Fitting a minibinder to 6-hydroxypseudooxynicotine dehydrogenase complex subunit beta

This site on the beta subunit of 6-hydroxypseudooxynicotine dehydrogenase mixes hydrophobic side chains with charged and polar groups. Covering the former releases water favorably, but burying the latter is costly unless they find new partners. A helical binder of 64 residues has to balance the two. All structures and effects described here are model predictions, and none has been checked by experiment.

Target sequence: MTSSKELVEVVMTVNQTEVTRTVEPRLTLADFIRDELDLTGTKLGCEHGVCGACTVLLEGEPVRSCCTLAVQAAGGTVQTVEELCRLPRGARLRESFKKHHALQCGFCTPGFLVTSYELLEDRDELTVEEARRELSGNICRCTGYQGIVAAVVEASGAD

Starting binder: PDPLDRLVRRAERGMARHPERKMARRNLLLALRFAKKFRASGQRALYDAQLEFAQRLFERDFAQ

Modelled complex:
């Protein structure tokens, strides 16, 4: 197989800003976001797609950025927790997380915020059961999962 | 047999065995789609990297 040491140019929109970088083809989207763009709100937990800490929106869909290559996002749009928390829905989610004590360590929280942001895009309200089901792809070690679910349910009624 | 075509078949069987792994399925399908795109466009370095990456995702999440 040809070595991946050759560099390629990628152009994408991250948090409404067009960025261009020259990278190795094997660079993950998570490493691109954190190391090339210095957007460290995206956290790396397991780096194998299990915990969800690395979740970002790619073309509006949640992806585990540690399981996505930067070249896969070329020509597309990425939103990270930094942008989403500045938007009305994200700001409400962050305040609800704070109210329900879901912001304690911050390691798992960015992934939950991103996932919740997308979850609420097309929904007026969630039941606790629905929120538990939809958030089950993320693991929280430091912040009680129950608090996160409660925060998302409360925020779902505001749209 | 083409390695990507073989991987696609294995991935289909693995994903069928683990329907609960929705995010892993999404990531693998996306990786496979781009491997197909890079193969079709003759972008060899991107194809090699993308195929290897898709293989690793499959082995981790679906080869059990």
């Amino acid at each position: 197989m040809t070595s991946s040491k050759e560099l390629v140019e990628v152009v994408m929109t991250v948090n409404q800003t067009e960025v261009t970088r020259t990278v190795e083809p094997r660079l993950t989207l998570a490493d691109f976001i954190r190391d090339e763009l210095d957007l460290t709100g995206t956290k790396l937990g397991c780096e194998h797609g299990v915990c969800g800490a690395c979740t970002v929106l790619l073309e509006g869909e949640p992806v585990r950025s540690c399981c996505t290559l930067a070249v896969q996002a070329a020509g597309g749009t990425v939103q990270t927790v930094e942008e989403l928390c500045r938007l009305p829905r994200g700001a409400r989610l962050r305040e609800s997380f704070k109210k329900h004590h879901a912001l304690q360590c911050g390691f798992c929280t960015p992934g939950f915020l991103v996932t919740s942001y997308e979850l609420l895009e097309d929904r007026d309200e969630l039941t606790v059961e629905e929120a538990r089901r939809e958030l089950s792809g993320n693991i929280c070690r430091c912040t009680g999962y129950q608090g996160i679910v409660a925060a998302v349910v409360e925020a779902s009624g505001a749209d | 047999p083409d390695p990507l075509d073989r991987l696609v078949r294995r991935a289909e069987r693995g994903m069928a065995r683990h329907p609960e792994r929705k995010m892993a399925r999404r990531n693998l399908l996306l990786a496979l789609r781009f491997a197909k795109k890079f193969r079709a466009s003759g972008q060899r370095a991107l194809y090699d990297a993308q195929l290897e990456f898709a293989q690793r995702l499959f082995e981790r999440d679906f080869a059990q």

Each mutant is made from, and compared with, the best design so far, called the template. Mutations always refer to the binder.

1. Q: What do A45I, D48L and Q50F do in helix 3? A: They are predicted to be very harmful, and the starting template stays. The binder's Ala45 grazes the target's Glu6 and Pro25, Asp48 rests on the target's Met1, and Gln50 hydrogen-bonds to the target's Gln72. Phenylalanine cannot make that bond, but the mutant has no reliable placement on the target, so the responsible mutation is unknown.

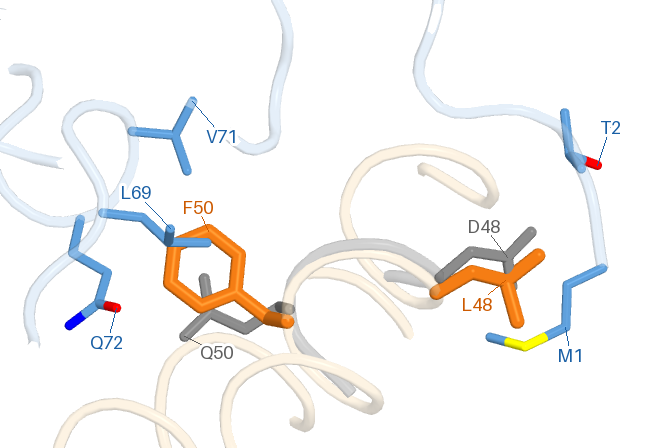
Q50F and D48L are overlaid on the template's pose near the target's Met1, Leu69 and Gln72, with old side chains gray, new ones orange and target residues blue. The close-ups each come from a single predicted structure, whose polar contacts are dashed; the text follows the consensus of the predictions, so the two can differ.

2. Q: How does helix 2 respond to L30V, A31D and F38R? A: The mutant is far less likely to bind, by the model, and is dropped. The binder's Leu30 and Ala31 only brush the target, while Phe38 lies against the target's Val71. No dependable complex emerges. Putting a charge beside that valine may be costly, though the other mutations could contribute.

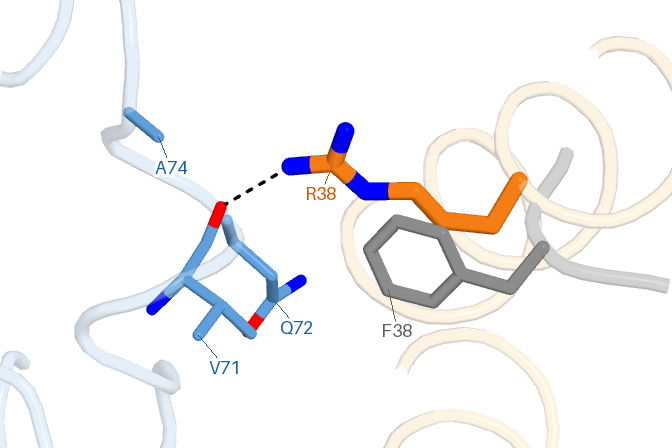
F38R is shown with the target's Val71, Gln72 and Ala74.

3. Q: What follows from F34L and L57V? A: The predicted effect is strongly negative, so the template stays. The binder's Phe34 covers the target's Gln72, and Leu57 meets the target's Cys67. Both replacements are smaller and might leave gaps, but the model cannot place the mutant well enough to show this.

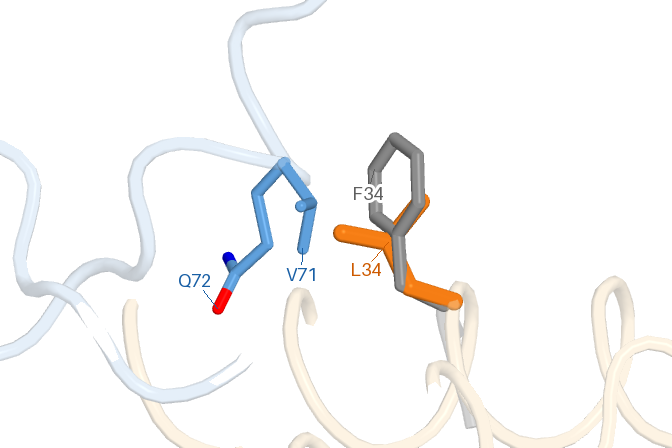
F34L is overlaid on the template's pose beside the target's Val71 and Gln72.

4. Q: How do A49K and R60Y fare? A: Together they are predicted to weaken binding greatly, and neither is kept. The binder's Ala49 sits on the target's Pro25, and Arg60 hydrogen-bonds to the target's His48. Lysine might be repelled by the target's nearby Arg26, and tyrosine might fit His48 poorly. With no trustworthy pose, both ideas remain guesses.

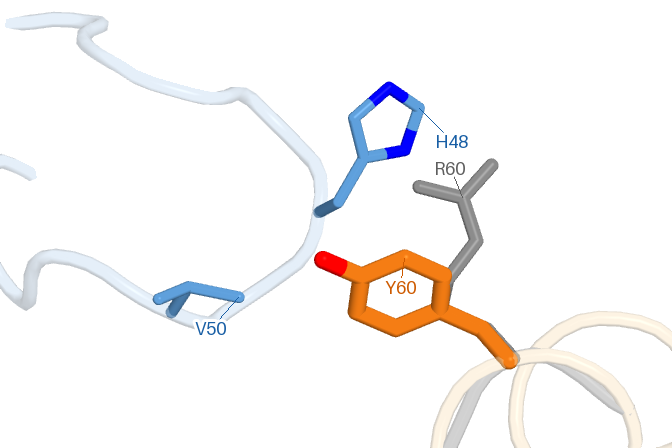
R60Y is overlaid on the template's pose near the target's His48 and Val50.

5. Q: What happens with A45I and A49E? A: They are predicted to be harmless, without displacing the template. The binder's Ile45 now rests against the target's Glu6, while Glu49 keeps the Pro25 contact and adds a salt bridge to the target's Arg26. The binder's Asn27 reaches the target's Arg64, but Leu46 leaves Pro25. Position 49 can evidently hold a longer side chain, although these new contacts bring no net gain.

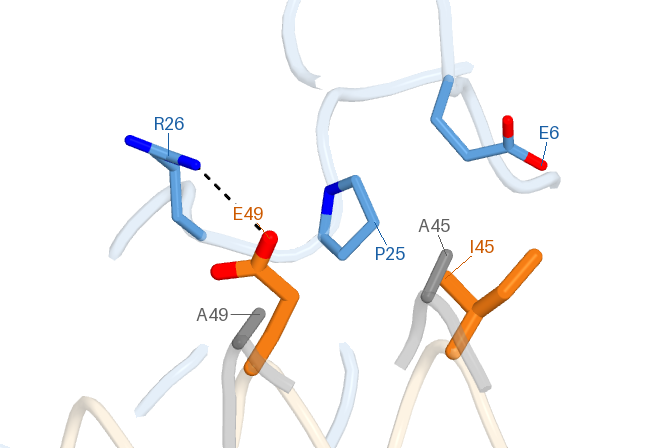
A49E and A45I are shown with the target's Glu6, Pro25 and Arg26.

6. Q: What comes of M23L, R26M and A31S? A: The mutant is predicted to bind about equally well, and the template stays. The binder's Leu23 retains the target's Pro62 and Arg64 but loses Val63. Replacing the binder's Arg26 removes a hydrogen bond to the Pro62 backbone, which therefore seems dispensable here. Ser31 skims the target's Gln72 as alanine does, and the binder's Asn27 again gains Arg64.

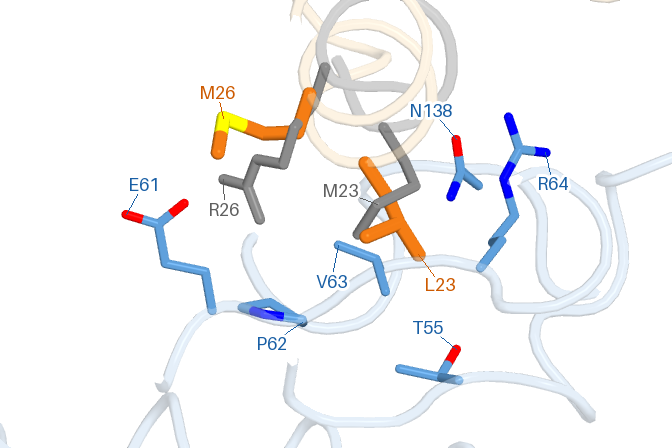
M23L and R26M are shown near the target's Glu61, Pro62, Val63 and Arg64.

7. Q: What is the effect of F34M and A49S? A: Binding is predicted to be much worse, and both are discarded. The binder loses the ring lying on the target's Gln72 and gains a hydroxyl by the target's Pro25, and the model finds no convincing arrangement. Alongside mutant 3, this suggests that position 34 prefers a ring, although neither mutant changes it alone.

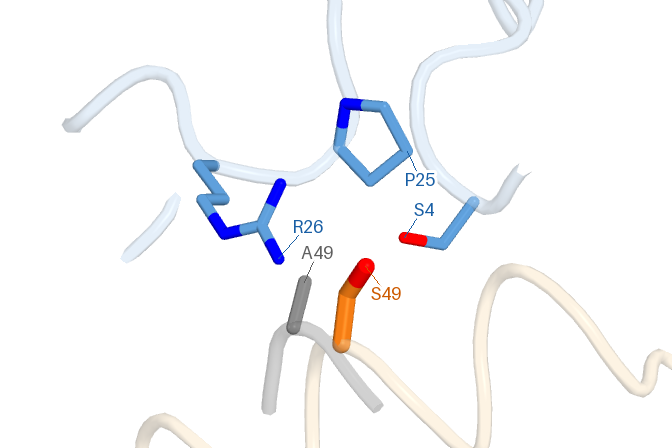
A49S is shown near the target's Ser4, Pro25 and Arg26.

8. Q: How do N27T and E52Y compare with the template? A: The predicted effect is neutral, so neither is adopted. The binder's Thr27 touches the target's Cys67, as asparagine does. Tyr52 trades the glutamate's salt bridge with the target's Arg26 for packing against that arginine. Either the ring compensates or the bridge contributes little.

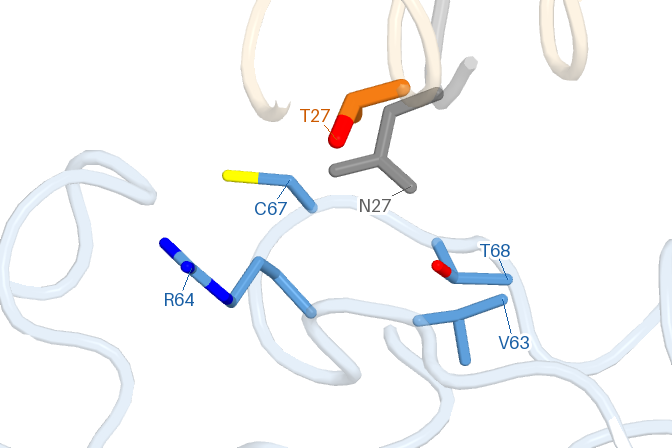
N27T is shown with the target's Val63, Arg64, Cys67 and Thr68.

9. Q: What do A31P, D48A and Q50W do? A: They are predicted to be severely harmful, leaving the template in place. The mutant cannot be positioned reliably. Proline, lacking a backbone NH, may disrupt helix 2, while tryptophan may crowd the target's Gln72. The binder also loses the aspartate that touches the target's Met1. Mutant 1 likewise pairs a ring at 50 with loss of Asp48, so those effects cannot be separated.

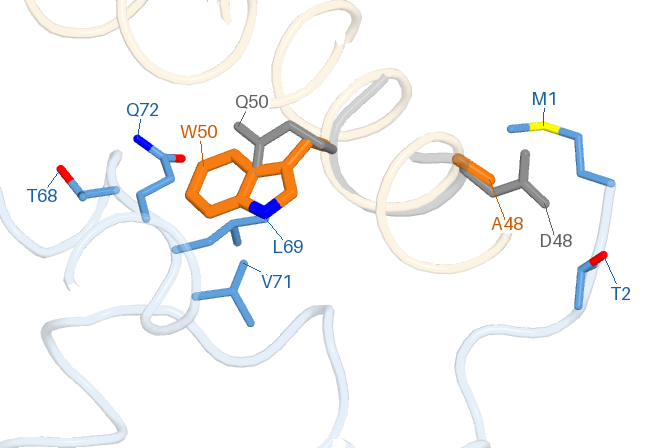
Q50W and D48A are overlaid on the template's pose near the target's Met1, Leu69 and Gln72.

10. Q: What results from E20D and Q43E in the loops, with Q55R in helix 3? A: The mutant is about as likely to bind, by the model, and the template stays. None of these binder positions has a lasting contact with the target before or after, which probably explains the tolerance.

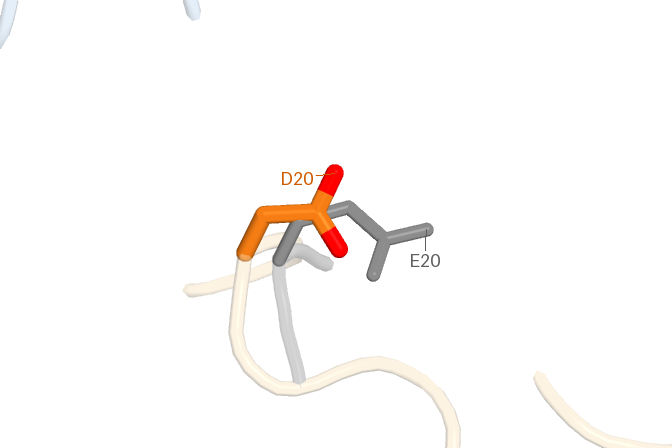
E20D is shown, with no target residue near enough to draw.

11. Q: How does the binder take Q50A and E52R? A: The pair is predicted to weaken binding sharply and is rejected. No credible pose remains. The binder's Ala50 is probably too short to cover the target's Gln72, and Arg52 puts a positive charge where glutamate pairs with the target's Arg26. Lost packing, repulsion or both could be responsible.

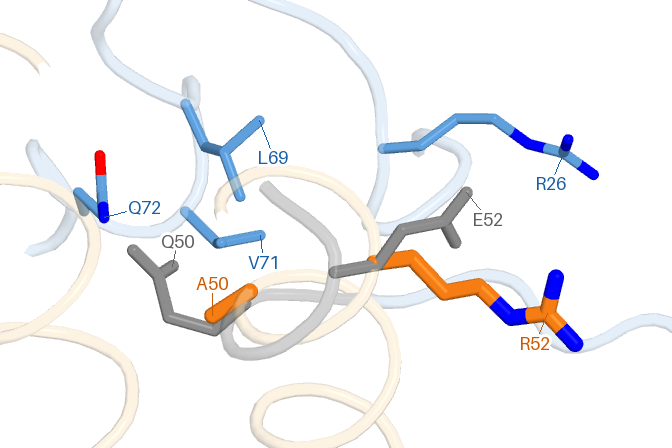
Q50A and E52R are shown with the target's Arg26, Leu69 and Gln72.

12. Q: What happens with Q50M and R60H? A: They are predicted to be helpful, and this mutant becomes the template. The binder's Met50 gives up the hydrogen bond to the target's Gln72 but packs against both Gln72 and Leu69. His60 preserves the bond and packing with the target's His48, and the binder's Ala45 settles onto the target's Glu6. A flexible, nonpolar chain plausibly suits Leu69 better than an amide, though the two mutations share the credit.

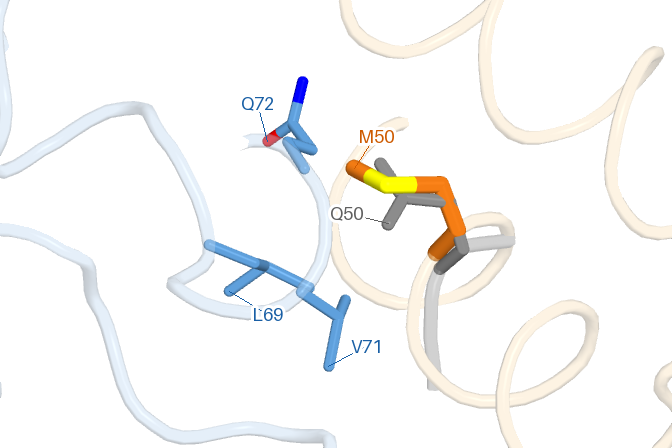
Q50M is shown with the target's Leu69, Val71 and Gln72.

13. Q: What follows from F34Y, F53Y and L57I? A: The mutant is predicted to bind worse, so the template remains mutant 12. The binder's Tyr34 adds the target's Leu58, Tyr53 hydrogen-bonds to the Cys67 backbone but leaves Thr68, and Ile57 loses Cys67. The binder shifts, gaining Val63 through Leu30 and a Glu61 salt bridge through Arg33, while its Phe38, Ala45 and Ala49 lose Val71, Glu6 and Pro25. The new polar bonds apparently fail to repay the lost packing.

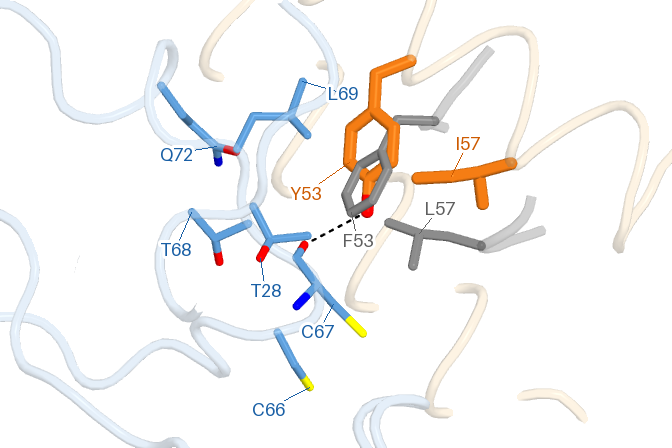
F53Y and L57I are shown with the target's Cys67, Thr68 and Leu69.

14. Q: How do L30V and F53A fare? A: The predicted effect is heavily negative, and the template stays. The binder's Phe53 spans the target's Cys67, Thr68 and Leu69, whereas alanine reaches only Leu69. The binder's Asn27 also loses Cys67, and His60 loses its hydrogen bond to the target's His48. Since position 30 is only lightly engaged either way, the missing ring is the likelier cause.

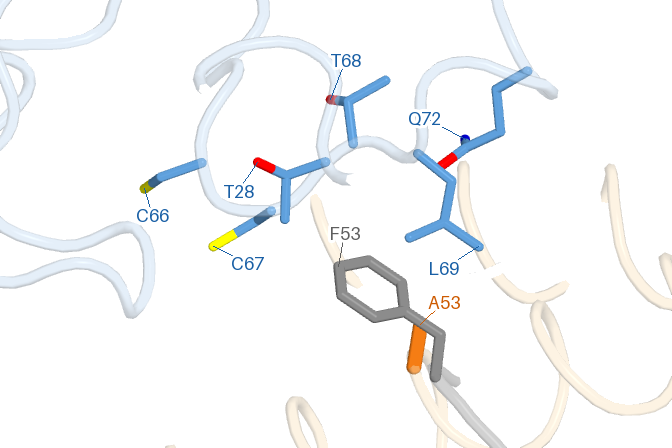
F53A is shown beside the target's Cys67, Thr68 and Leu69.

15. Q: What comes of L46A and E52Q? A: They are predicted to be harmless, with no change of template. The binder's Leu46 packs against the target's Val8 and Val71, while alanine merely grazes Pro25 and Val71. Gln52 drops the salt bridge to the target's Arg26. Both interactions appear expendable, in agreement with mutant 8 for the bridge.

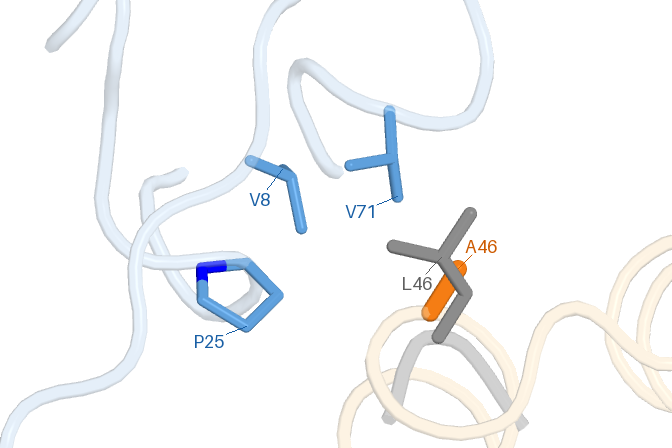
L46A is shown with the target's Val8, Pro25 and Val71.

16. Q: What is the effect of L30R, F38W and L57R? A: They are predicted to strengthen binding, and all three enter the template. The binder's Arg30 turns a glancing contact with the target's Val63 into packing, and Trp38 covers Gln72 as well as Val71. Arg57 keeps Cys67 and hydrogen-bonds to the target's His48 backbone, though the binder's Phe53 loses Thr68. Arginine's hydrocarbon stem and polar tip may suit this mixed surface, but no mutation is isolated.

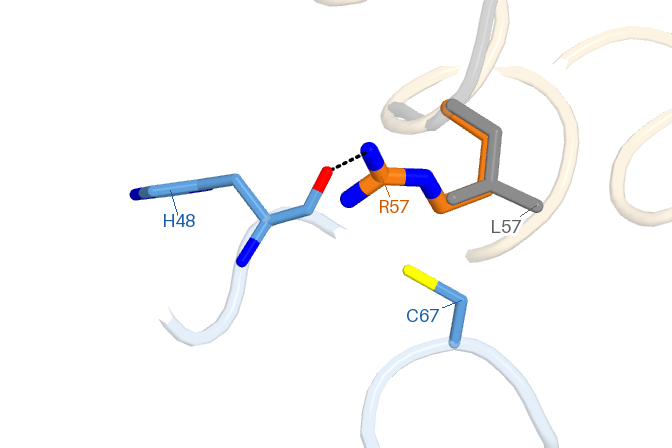
L57R is shown with the target's His48 and Cys67.

17. Q: What do N27M and F34H do? A: This mutant is more likely to bind, by the model, and both mutations are kept. The binder's Met27 extends from the target's Cys67 to Val63. His34 still lies against the target's Gln72 and now hydrogen-bonds to it, giving that amide a partner as Gln50 does in the starting binder. Either change could account for the gain.

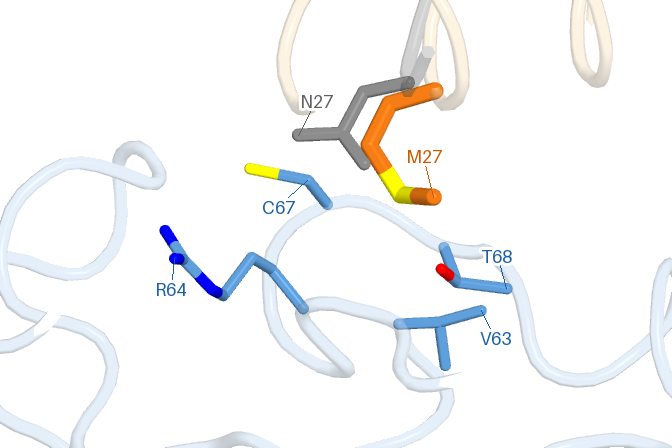
N27M is shown with the target's Val63, Arg64, Cys67 and Thr68.

The best design is mutant 17, which carries N27M, L30R, F34H, F38W, Q50M, L57R and R60H. It is predicted to bind far better than the start, and the model is confident of its interface.

Final binder: PDPLDRLVRRAERGMARHPERKMARRMLLRALRHAKKWRASGQRALYDAMLEFAQRRFEHDFAQ

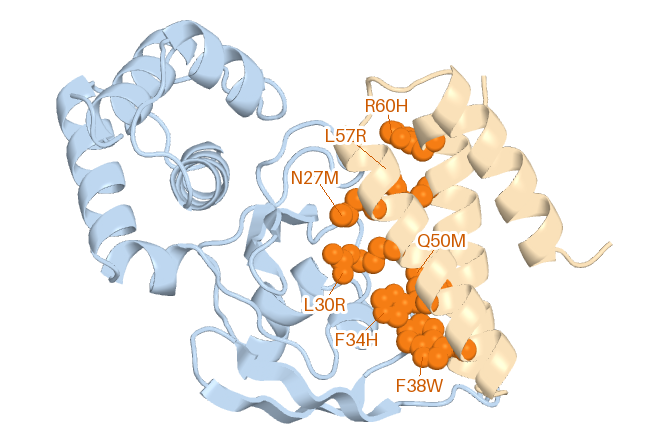
The final complex shows the target in pale blue, the binder in pale orange and the side chains that differ from the start as orange spheres.

What does this target want? The predictions favor nonpolar cover for its stretch from Cys67 to Gln72. The binder supplies phenylalanine at 53 over Cys67, Thr68 and Leu69, methionines at 27 and 50 on either side, and tryptophan at 38 over Val71. At 34, they favor a compact ring that can hydrogen-bond to Gln72.

Around this core, they favor polar partners. In the final complex, the binder's Arg26 and Arg30 form salt bridges with the target's Glu61, while Arg57 bonds to the target's His48 backbone and His60 packs against that residue. Binder positions 23, 26, 45, 46 and 52 tolerate some substitution.

Because mutations come in groups, the cautions are tentative. The predictions disfavor shrinking the binder's Phe53, putting leucine, methionine or tyrosine at 34, and using alanine or a large ring at 50. They also disfavor valine at 30, valine or isoleucine at 57, arginine at 38, proline within helix 2, and positive charges at 49 or 52 facing the target's Arg26.